The target in this work was a DUF4871 domain-containing protein from Bacillales, possibly just one domain of it, and the binder was a nanobody of 112 residues.

The target sequence: MKKIILCLFLIGMLVGCSEKTETVKKEDWEVSPTFNIPVTFGDGTKGEYVLVGEEGRIGFLVGSGKEGEAEAQPIIAGKGNKYMWHFWGEKEEFEGNLKVVGINEKGEEYKVLIKDMGMSNNDKVWEYPNVGISPNNGADTHVPSGMEFPTEGLWKLNVYIGDKLFGEIIVNVEES

The starting nanobody: EVQLVESGGGLVQAGGSLRLSCVASGITSTSDYLAWYRQPPGNERDWVATIFGSDPFIADSVKGRFTVSRDNAKNTLYLQMNSLEPEDTATYYCWDMSRNIWGQGTLVTVSS

Folding the sequences together gives this model.
């Protein structure tokens, strides 16, 4: 999406340098950036994972670190997949359940976490019990997850640990 | 009622190996999220390994020495521990993260 410059925020600039539109969804939502984290695989070799989110705070795995496969993989509507969450913060911030609220462009809230991510169970849930402290890949804790988004478009994920907002991530979900 | 029972702990010399088992009973379906934690004497419980579906995740401190696996037909989670060091001395617990159930633990003592 291309911004039409109008005002504001590019604060040190004249008003005419900013784009502004009344279409709240498109103005307020930008896909979260990707960033890489160094990893050591189980066989001892080194590589990188590609995460989407806020570097130094929150992200989930969208790309393998294998040579030639470092790119972020698309998230596809209606297709459940495994996504590993990584969190950076103080130990006290990891007390409680992991809750993820998916919000589509219409502002509708959906469960996106797959219960148990089992081969036979695709029920969606708001939350996983107990985040726990499992430092991994340089993160202060990590949580494997299954997620599925019902429709394409922009989705905001509001992420809570212990009923406190930890962060938010905006992703683009592609048509299946 | 679901119960987890760890076994396979004991006294072993440094450099040795042990395989821990965690058998789940009273279950009607296999859990996707299973983990091993350990609690060294006088310390907090530390993460060791997780298996999510069939994908293993291993803590940095034991990568290359420990592996985690499961046998769904036996409802058993395994931890293979090789090249044991005195610092591996701890009570080892399995955790069914999906059900939030812990086992009672099995003691591993590594002597120098």
């Amino acid at each position: 999406m291309k911004k039409i410059i109008l005002c504001l925020f590019l604060i040190g600039m004249l008003v005419g340098c900013s784009e502004k539109t009344e279409t709240v969804k498109k103005e307020d939502w930008e896909v979260s950036p990707t960033f890489n984290i160094p990893v050591t695989f189980g066989d001892g070799t080194k590589g990188e994972y590609v995460l989407v989110g806020e570097e130094g705070r929150i992200g989930f795995l969208v790309g393998s670190g294998k040579e030639g496969e470092a790119e972020a993989q698309p998230i596809i509507a209606g297709k459940g997949n495994k996504y590993m969450w990584h969190f950076w913060g103080e130990k006290e911030e990891f007390e409680g359940n992991l809750k993820v609220v998916g919000i589509n462009e219409k502002g509708e809230e959906y469960k996106v976490l797959i219960k148990d991510m089992g081969m036979s169970n695709n029920d969606k849930v708001w939350e996983y019990p107990n985040v726990g402290i499992s430092p991994n890949n340089g993160a202060d804790t990590h949580v494997p997850s299954g997620m599925e988004f019902p429709t394409e478009g922009l989705w905001k994920l509001n992420v809570y640990i212990g009923d406190k907002l930890f962060g938010e991530i905006i992703v683009n979900v592609e048509e299946s | 009622e679901v119960q987890l029972v760890e076994s396979g702990g004991g006294l072993v010399q440094a450099g040795g190996s042990l395989r821990l088992s965690c058998v789940a009973s009273g279950i009607t379906s296999t859990s996707d999220y299973l983990a091993w934690y350990r609690q060294p004497p006088g310390n907090e419980r530390d993460w060791v390994a997780t298996i999510f579906g069939s994908d293993p995740f291993i803590a940095d401190s034991v990568k290359g020495r420990f592996t985690v696996s499961r046998d769904n037909a036996k409802n058993t989670l395994y931890l293979q521990m090789n090249s044991l060091e005195p610092e591996d001395t701890a009570t080892y617990y399995c955790w069914d993260m999906s059900r939030n159930i812990w086992g009672q633990g099995t003691l591993v003592t590594v002597s120098s």

The site was made mostly of loops and strands. The target's loops supplied K115 to M117, M119 and the stretch from E127 to N137, while its strands supplied T40, K82, M84 and H142 to G146. The nanobody met this surface with all three CDRs and some of its framework, and I'll number it straight along the chain, without an antibody scheme. Every structure and binding outcome here was computed, and none was measured.

We begin in CDR1 with Y33F. The binder's tyrosine lay against the target's Y128 and P144 and made a hydrogen bond to the P144 backbone. This variant was predicted to bind about as well as the starting design, which remained the current lead. The phenylalanine touched P144 and S145 without that bond, and new contacts appeared elsewhere, including one from the binder's F52 backbone to the target's K82. The hydroxyl seemed dispensable, or at least its loss could be offset.

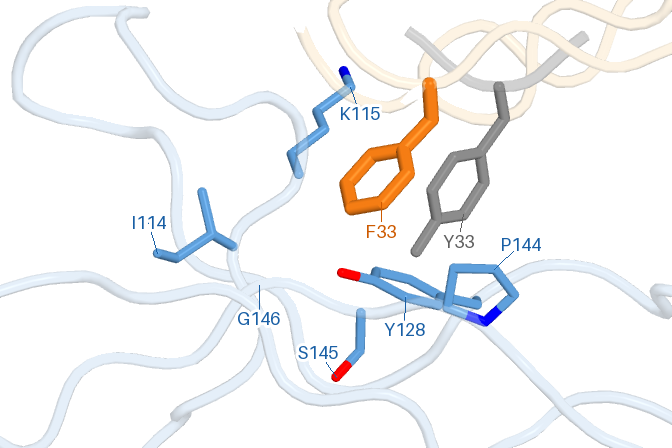
Y33F near the target's Y128, P144 and S145, with the old side chain gray, the new one orange and target residues blue. Here and below, any dashes link polar atoms that lie close in one sampled model; the text goes by what most predictions agree on, which may be fewer bonds.

Over in CDR2, the binder's F52 rested on the target's M117, P144 and S145, and the change was F52L. The predicted effect on binding was strongly negative. The model could not place this variant reliably, so there were no new contacts to read. Leucine is hydrophobic too, but it may have been a poor substitute for a broad, flat ring.

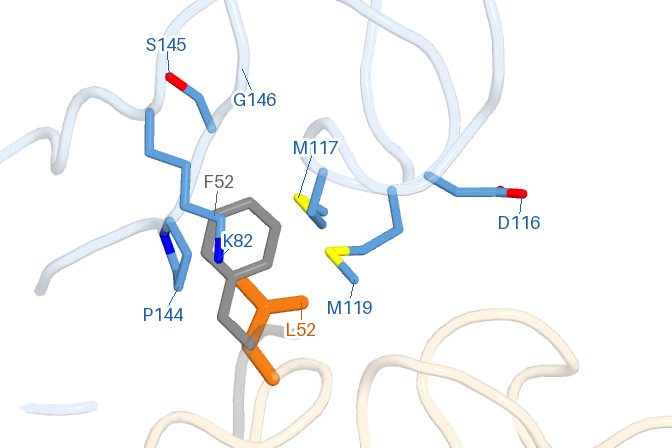
F52L among the target's K82, M117, P144 and S145.

F52V put a short, branched side chain in place of that same ring over M117, P144 and S145. With this change, affinity was expected to fall sharply. Again no trustworthy pose emerged. Valine has even less reach than leucine, and presumably could not span the patch.

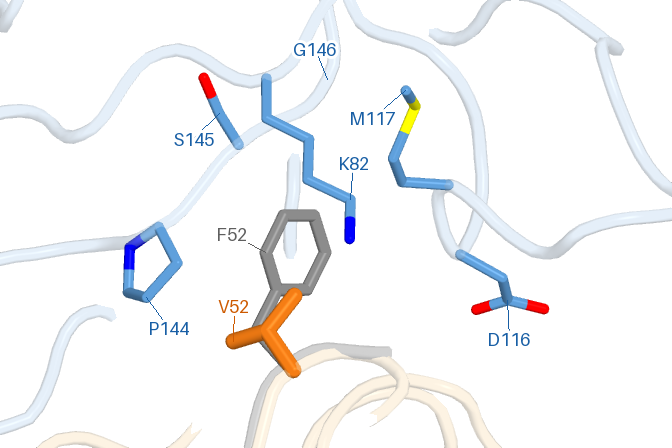
F52V, laid onto the earlier design's pose, beside the target's M117, P144 and S145.

Further along CDR2, the binder's F57 covered the target's M84 and P144, and it was changed in F57R. For the target, this was computed to be highly unfavorable. The binding arrangement was left uncertain, but a plausible reading is that methionine and proline offered little to a charged, flexible side chain.

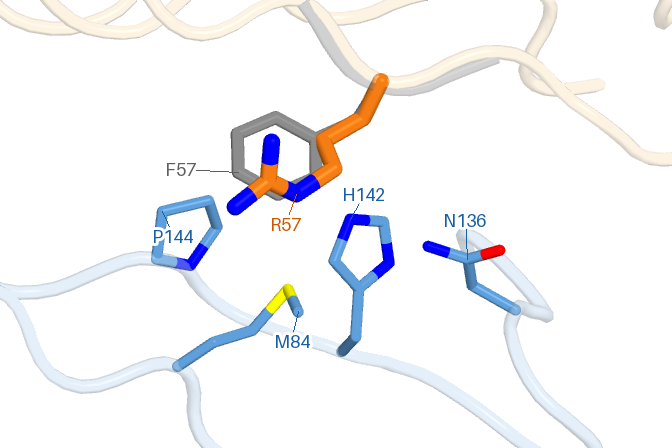
F57R, laid onto the earlier design's pose, near the target's M84, H142 and P144.

D55N involved the CDR2 aspartate that formed a salt bridge with the target's K82. The variant was predicted to be a worse binder than the current lead, and it had no dependable pose. Asparagine keeps roughly the shape of aspartate while dropping the charge, so the attraction to the lysine was probably what mattered.

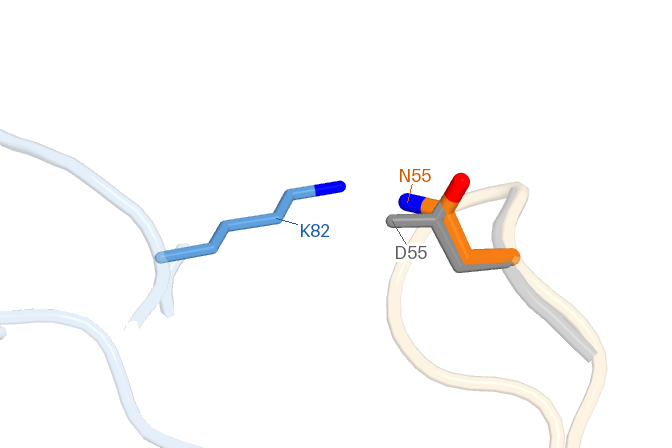
D55N, laid onto the earlier design's pose, opposite the target's K82.

Now to CDR3 and M97Q, where the binder's methionine only grazed the target's P129. The modelled effect on binding was positive, and this variant became the current lead. The glutamine formed a hydrogen bond to the backbone of the target's N130. Loops often leave backbone groups available, and an amide could apparently use one where methionine had not.

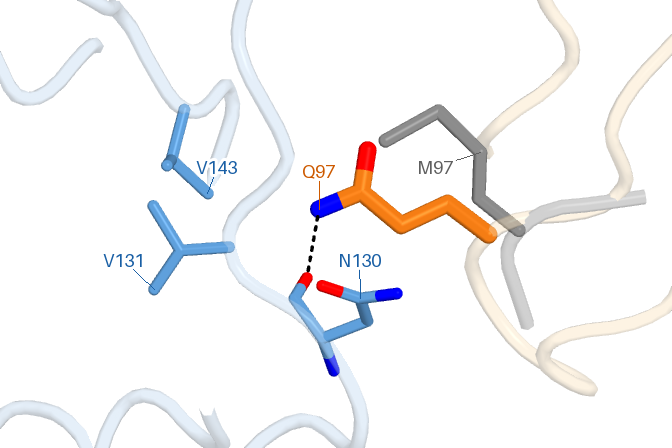
M97Q alongside the target's N130, V131 and V143.

With Q97 in place, F52Y added a hydroxyl to the ring that lay on the target's M117, P144 and S145. Affinity was predicted to decrease. Yet the tyrosine kept all of those contacts, reached K82 as well, and hydrogen-bonded to the G146 backbone. The contacts don't explain the result, though partly burying a hydroxyl may have cost more than its bond returned.

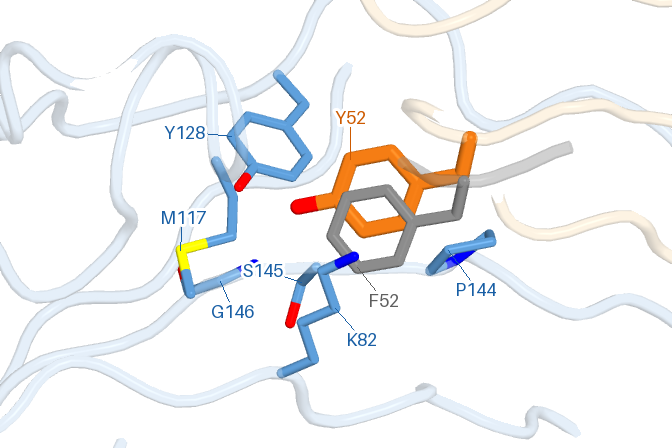
F52Y surrounded by the target's K82, M117, P144, S145 and G146.

F52L was then made in the Q97 background, again replacing the ring on M117, P144 and S145. For predicted binding, it was very unfavorable. This time there was a pose to inspect. The leucine touched the target's P144, S145 and K82, and bonded to K82 through its backbone, but it had let go of M117. Despite some new contacts elsewhere, the binder's Y33 lost Y128 and its bond to P144, and the framework's Y37 lost a bond to the target's I133 backbone. Phenylalanine's shape may therefore have helped seat the wider interface.

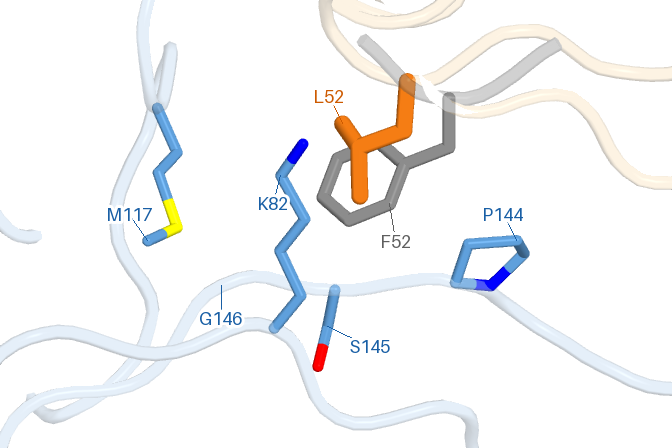
F52L with the target's K82, M117, P144 and S145.

Back in CDR3, S98A took the hydroxyl off a serine that just brushed the target's P129. This variant was predicted to bind about as well as the current lead, and it was not kept. Alanine brushed P129 just as lightly. Elsewhere, the binder's D32 gained a bond to the target's G118 backbone, while Y33 lost its hold on Y128 and its bond to P144. The serine had apparently been contributing little.

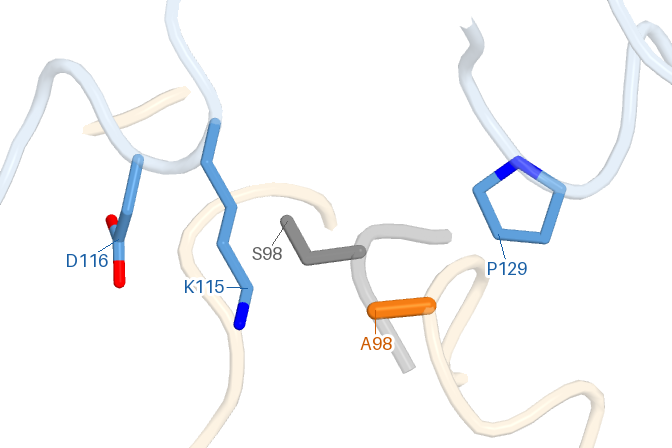
S98A near the target's K115, D116 and P129.

N100V, also in CDR3, replaced an asparagine in faint contact with the target's N130. Its computed effect on binding was negative. The valine settled against P129, and the binder's D32 and S98 gained bonds to the target's D116, but Y33 and Y37 lost their bonds to the target backbone. That shift may have outweighed the gains, although a similar loss at Y33 had been tolerated with S98A.

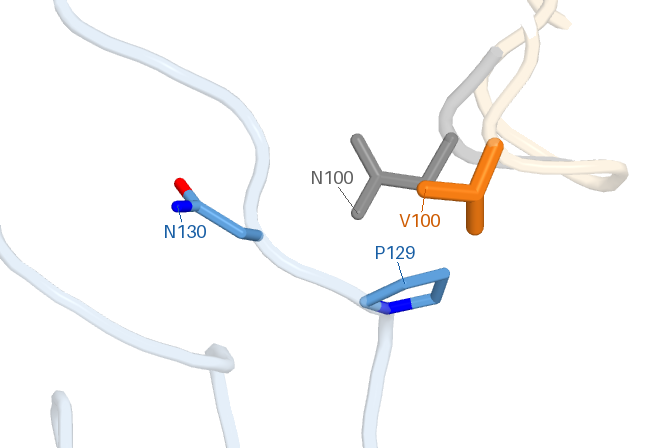
N100V next to the target's P129 and N130.

Y33W returned to CDR1, where the tyrosine touched the target's Y128 and bonded to the P144 backbone. Affinity was expected to increase, and the variant took over as the current lead, carrying W33 and Q97. The tryptophan lay against the target's V143 and P144, without the old hydrogen bond. Since phenylalanine had made no real difference here, the benefit probably came from the larger ring system covering more nonpolar surface.

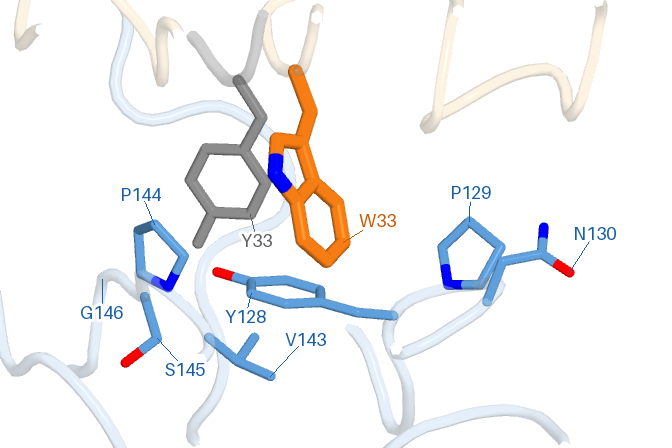
Y33W amid the target's Y128, P129, V143 and P144.

Then came Q97V, at the binder's glutamine that bonded to the target's N130 backbone. The prediction for this change was strongly unfavorable. Valine made only glancing contact with P129 and N130. Its side chain cannot form hydrogen bonds, which supported the idea that this loop rewarded a polar partner.

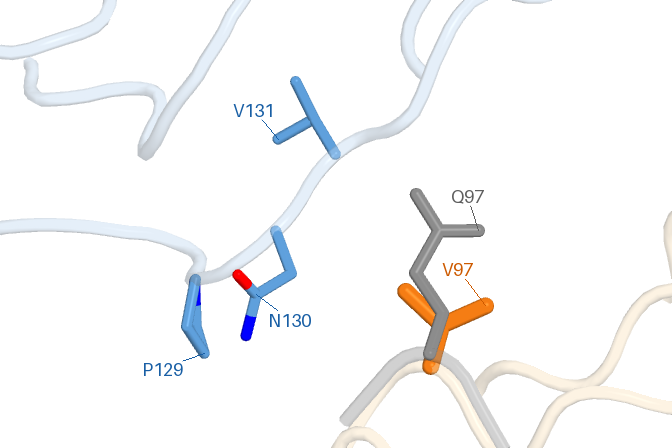
Q97V beside the target's P129, N130 and V131.

S98I put a branched hydrocarbon where the binder's serine skimmed the target's P129. The variant was modelled as about equal to the current lead in binding, so the lead stood. Isoleucine did make firmer contact with P129, but covering that proline alone seemed too little to matter.

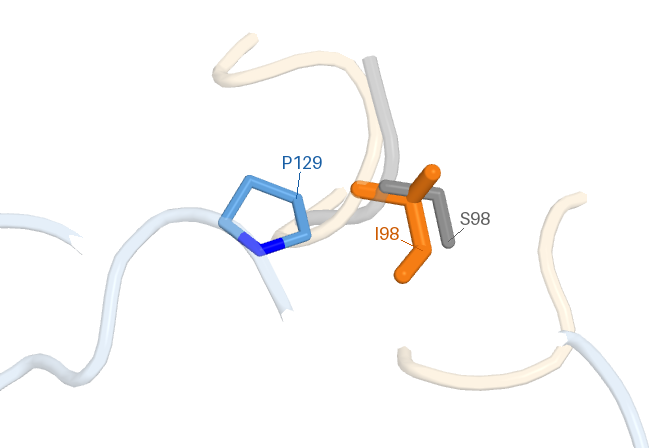
S98I against the target's P129.

In CDR2, S54E introduced a negative charge at a serine that lightly touched the target's K82. The predicted effect on binding was neutral, and the change was left behind. You might have pictured another salt bridge, but the glutamate found no lasting partner. Perhaps the binder's D55 already served that lysine. Small gains elsewhere, from the binder's K63 to T40 and N100 to N130, did not shift the outcome.

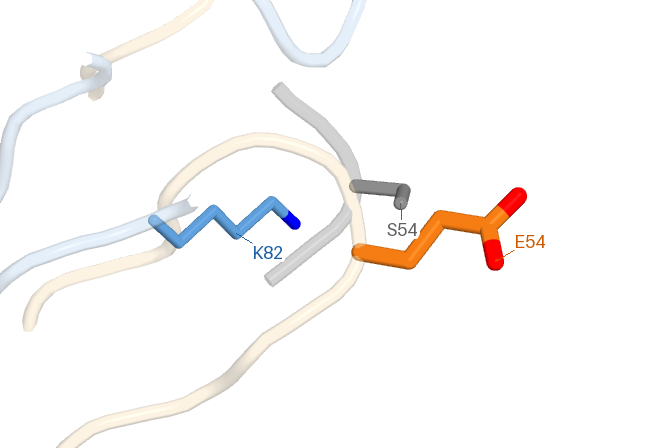
S54E near the target's K82.

S98W placed a tryptophan at the CDR3 serine, whose contact with the target's P129 was still marginal. Affinity was predicted to rise greatly, and this became the current lead. The new ring lay against the target's K115, Y128 and P129 together. Around it, the binder's W33 gained contact with P129, the Q97 backbone bonded to N130, and K63 leaned on T40. Alanine and isoleucine had touched only the proline, so the likely advantage was a ring broad enough to reach the tyrosine and the lysine too.

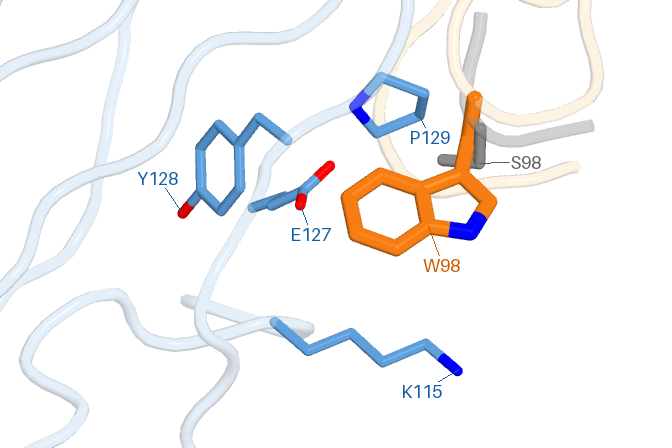
S98W with the target's K115, E127, Y128 and P129.

Q97G removed the side chain from a glutamine that by now bonded to the backbones of the target's N130 and V131, and also to N130 through its own backbone. For the target, this was predicted to be deeply unfavorable. Glycine retained only a slight touch on P129. Other binder residues lost contacts too: W33 with P129, F52 with Y128, and W95 with G132. The glutamine's bonds probably anchored the binder on this loop, and glycine's flexibility may have added to the cost.

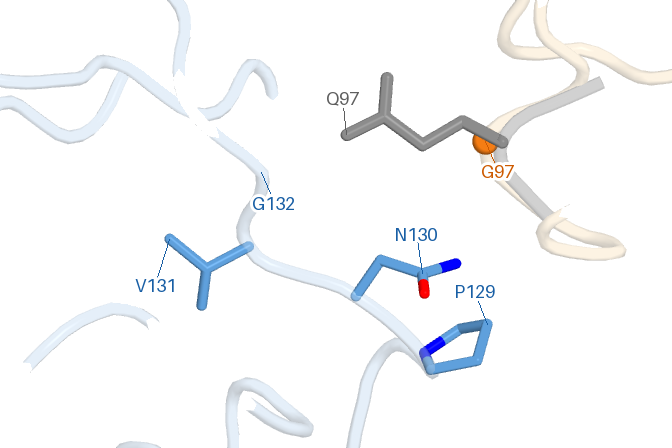
Q97G along the target's P129, N130, V131 and G132.

I58K, at the end of CDR2, replaced an isoleucine that scarcely reached the target's N136. This variant was expected to bind about as well as the current lead and was not adopted. The lysine only skimmed G42 and N136, suggesting a position at the rim, with room for a charge but little to gain from one.

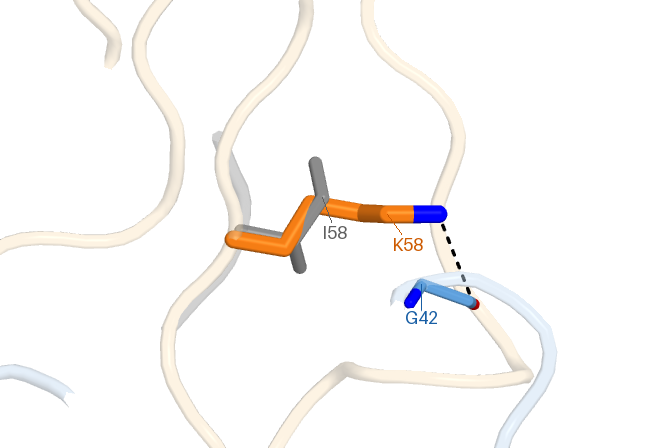
I58K near the target's G42.

G53F added a ring to CDR2 at a glycine in slight contact with the target's M117. Its computed effect on binding was neutral, and the current lead stayed. The new phenylalanine rested on D116 and M117, but the binder's neighboring F52 lost M117. One ring seemed simply to have taken over a contact from the other.

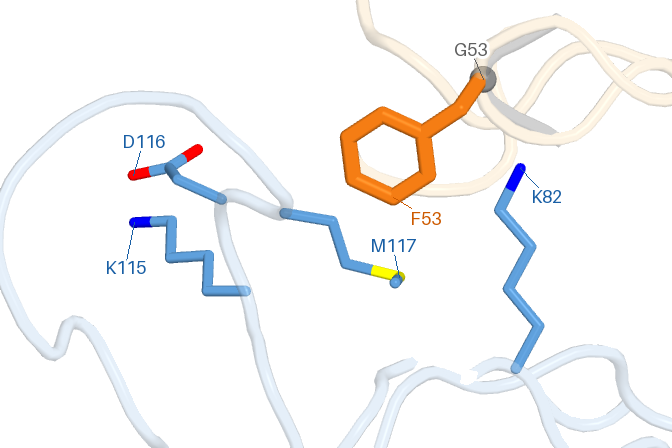
G53F beside the target's K115, D116 and M117.

The best design overall thus carried Y33W, M97Q and S98W. It was predicted to bind far better than the starting nanobody, with a confidently modelled interface.

Its sequence: EVQLVESGGGLVQAGGSLRLSCVASGITSTSDWLAWYRQPPGNERDWVATIFGSDPFIADSVKGRFTVSRDNAKNTLYLQMNSLEPEDTATYYCWDQWRNIWGQGTLVTVSS

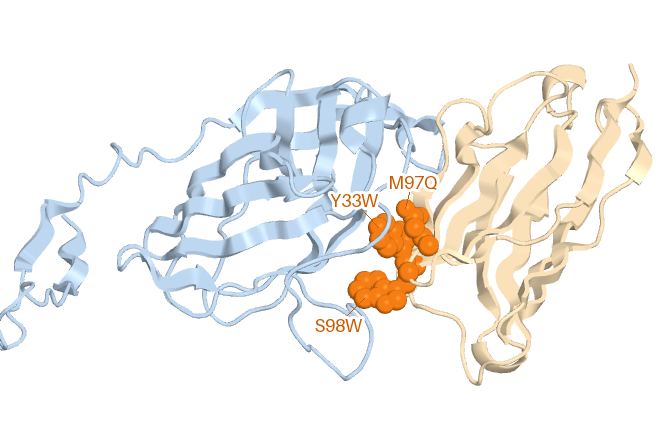
The whole final complex, with the target pale blue, the binder pale orange and the side chains that differ from the start as orange spheres.

So what did this target want from a binder? The predictions favored broad aromatic side chains around the target's P129 and P144. Tryptophan at binder position 98 covered K115, Y128 and P129, and tryptophan at 33 ended up spanning Y128, P129, V143 and P144. Phenylalanine was preferred at 52, over M117, Y128, P144 and S145, and was worth keeping at 57, over M84 and P144.

They also favored well-placed polar groups: glutamine at 97 for the backbone of the target's N130 and V131, and a negative charge at 55 for K82. Further contacts came from the binder's Y37 to I133, E44 to K91, W47 to S134 through N136 and H142, K63 to T40, and W95 to N130 and G132, though these positions were never varied.

The changes to avoid, by these predictions, were leucine, valine or tyrosine at 52, arginine at 57, loss of the charge at 55, valine or glycine at 97, and valine at 100. The changes tried at 53, 54 and 58 made little difference. An extra contact was not enough in itself, and the predicted gains came from a wider ring over nonpolar surface or an amide that could meet the target's backbone.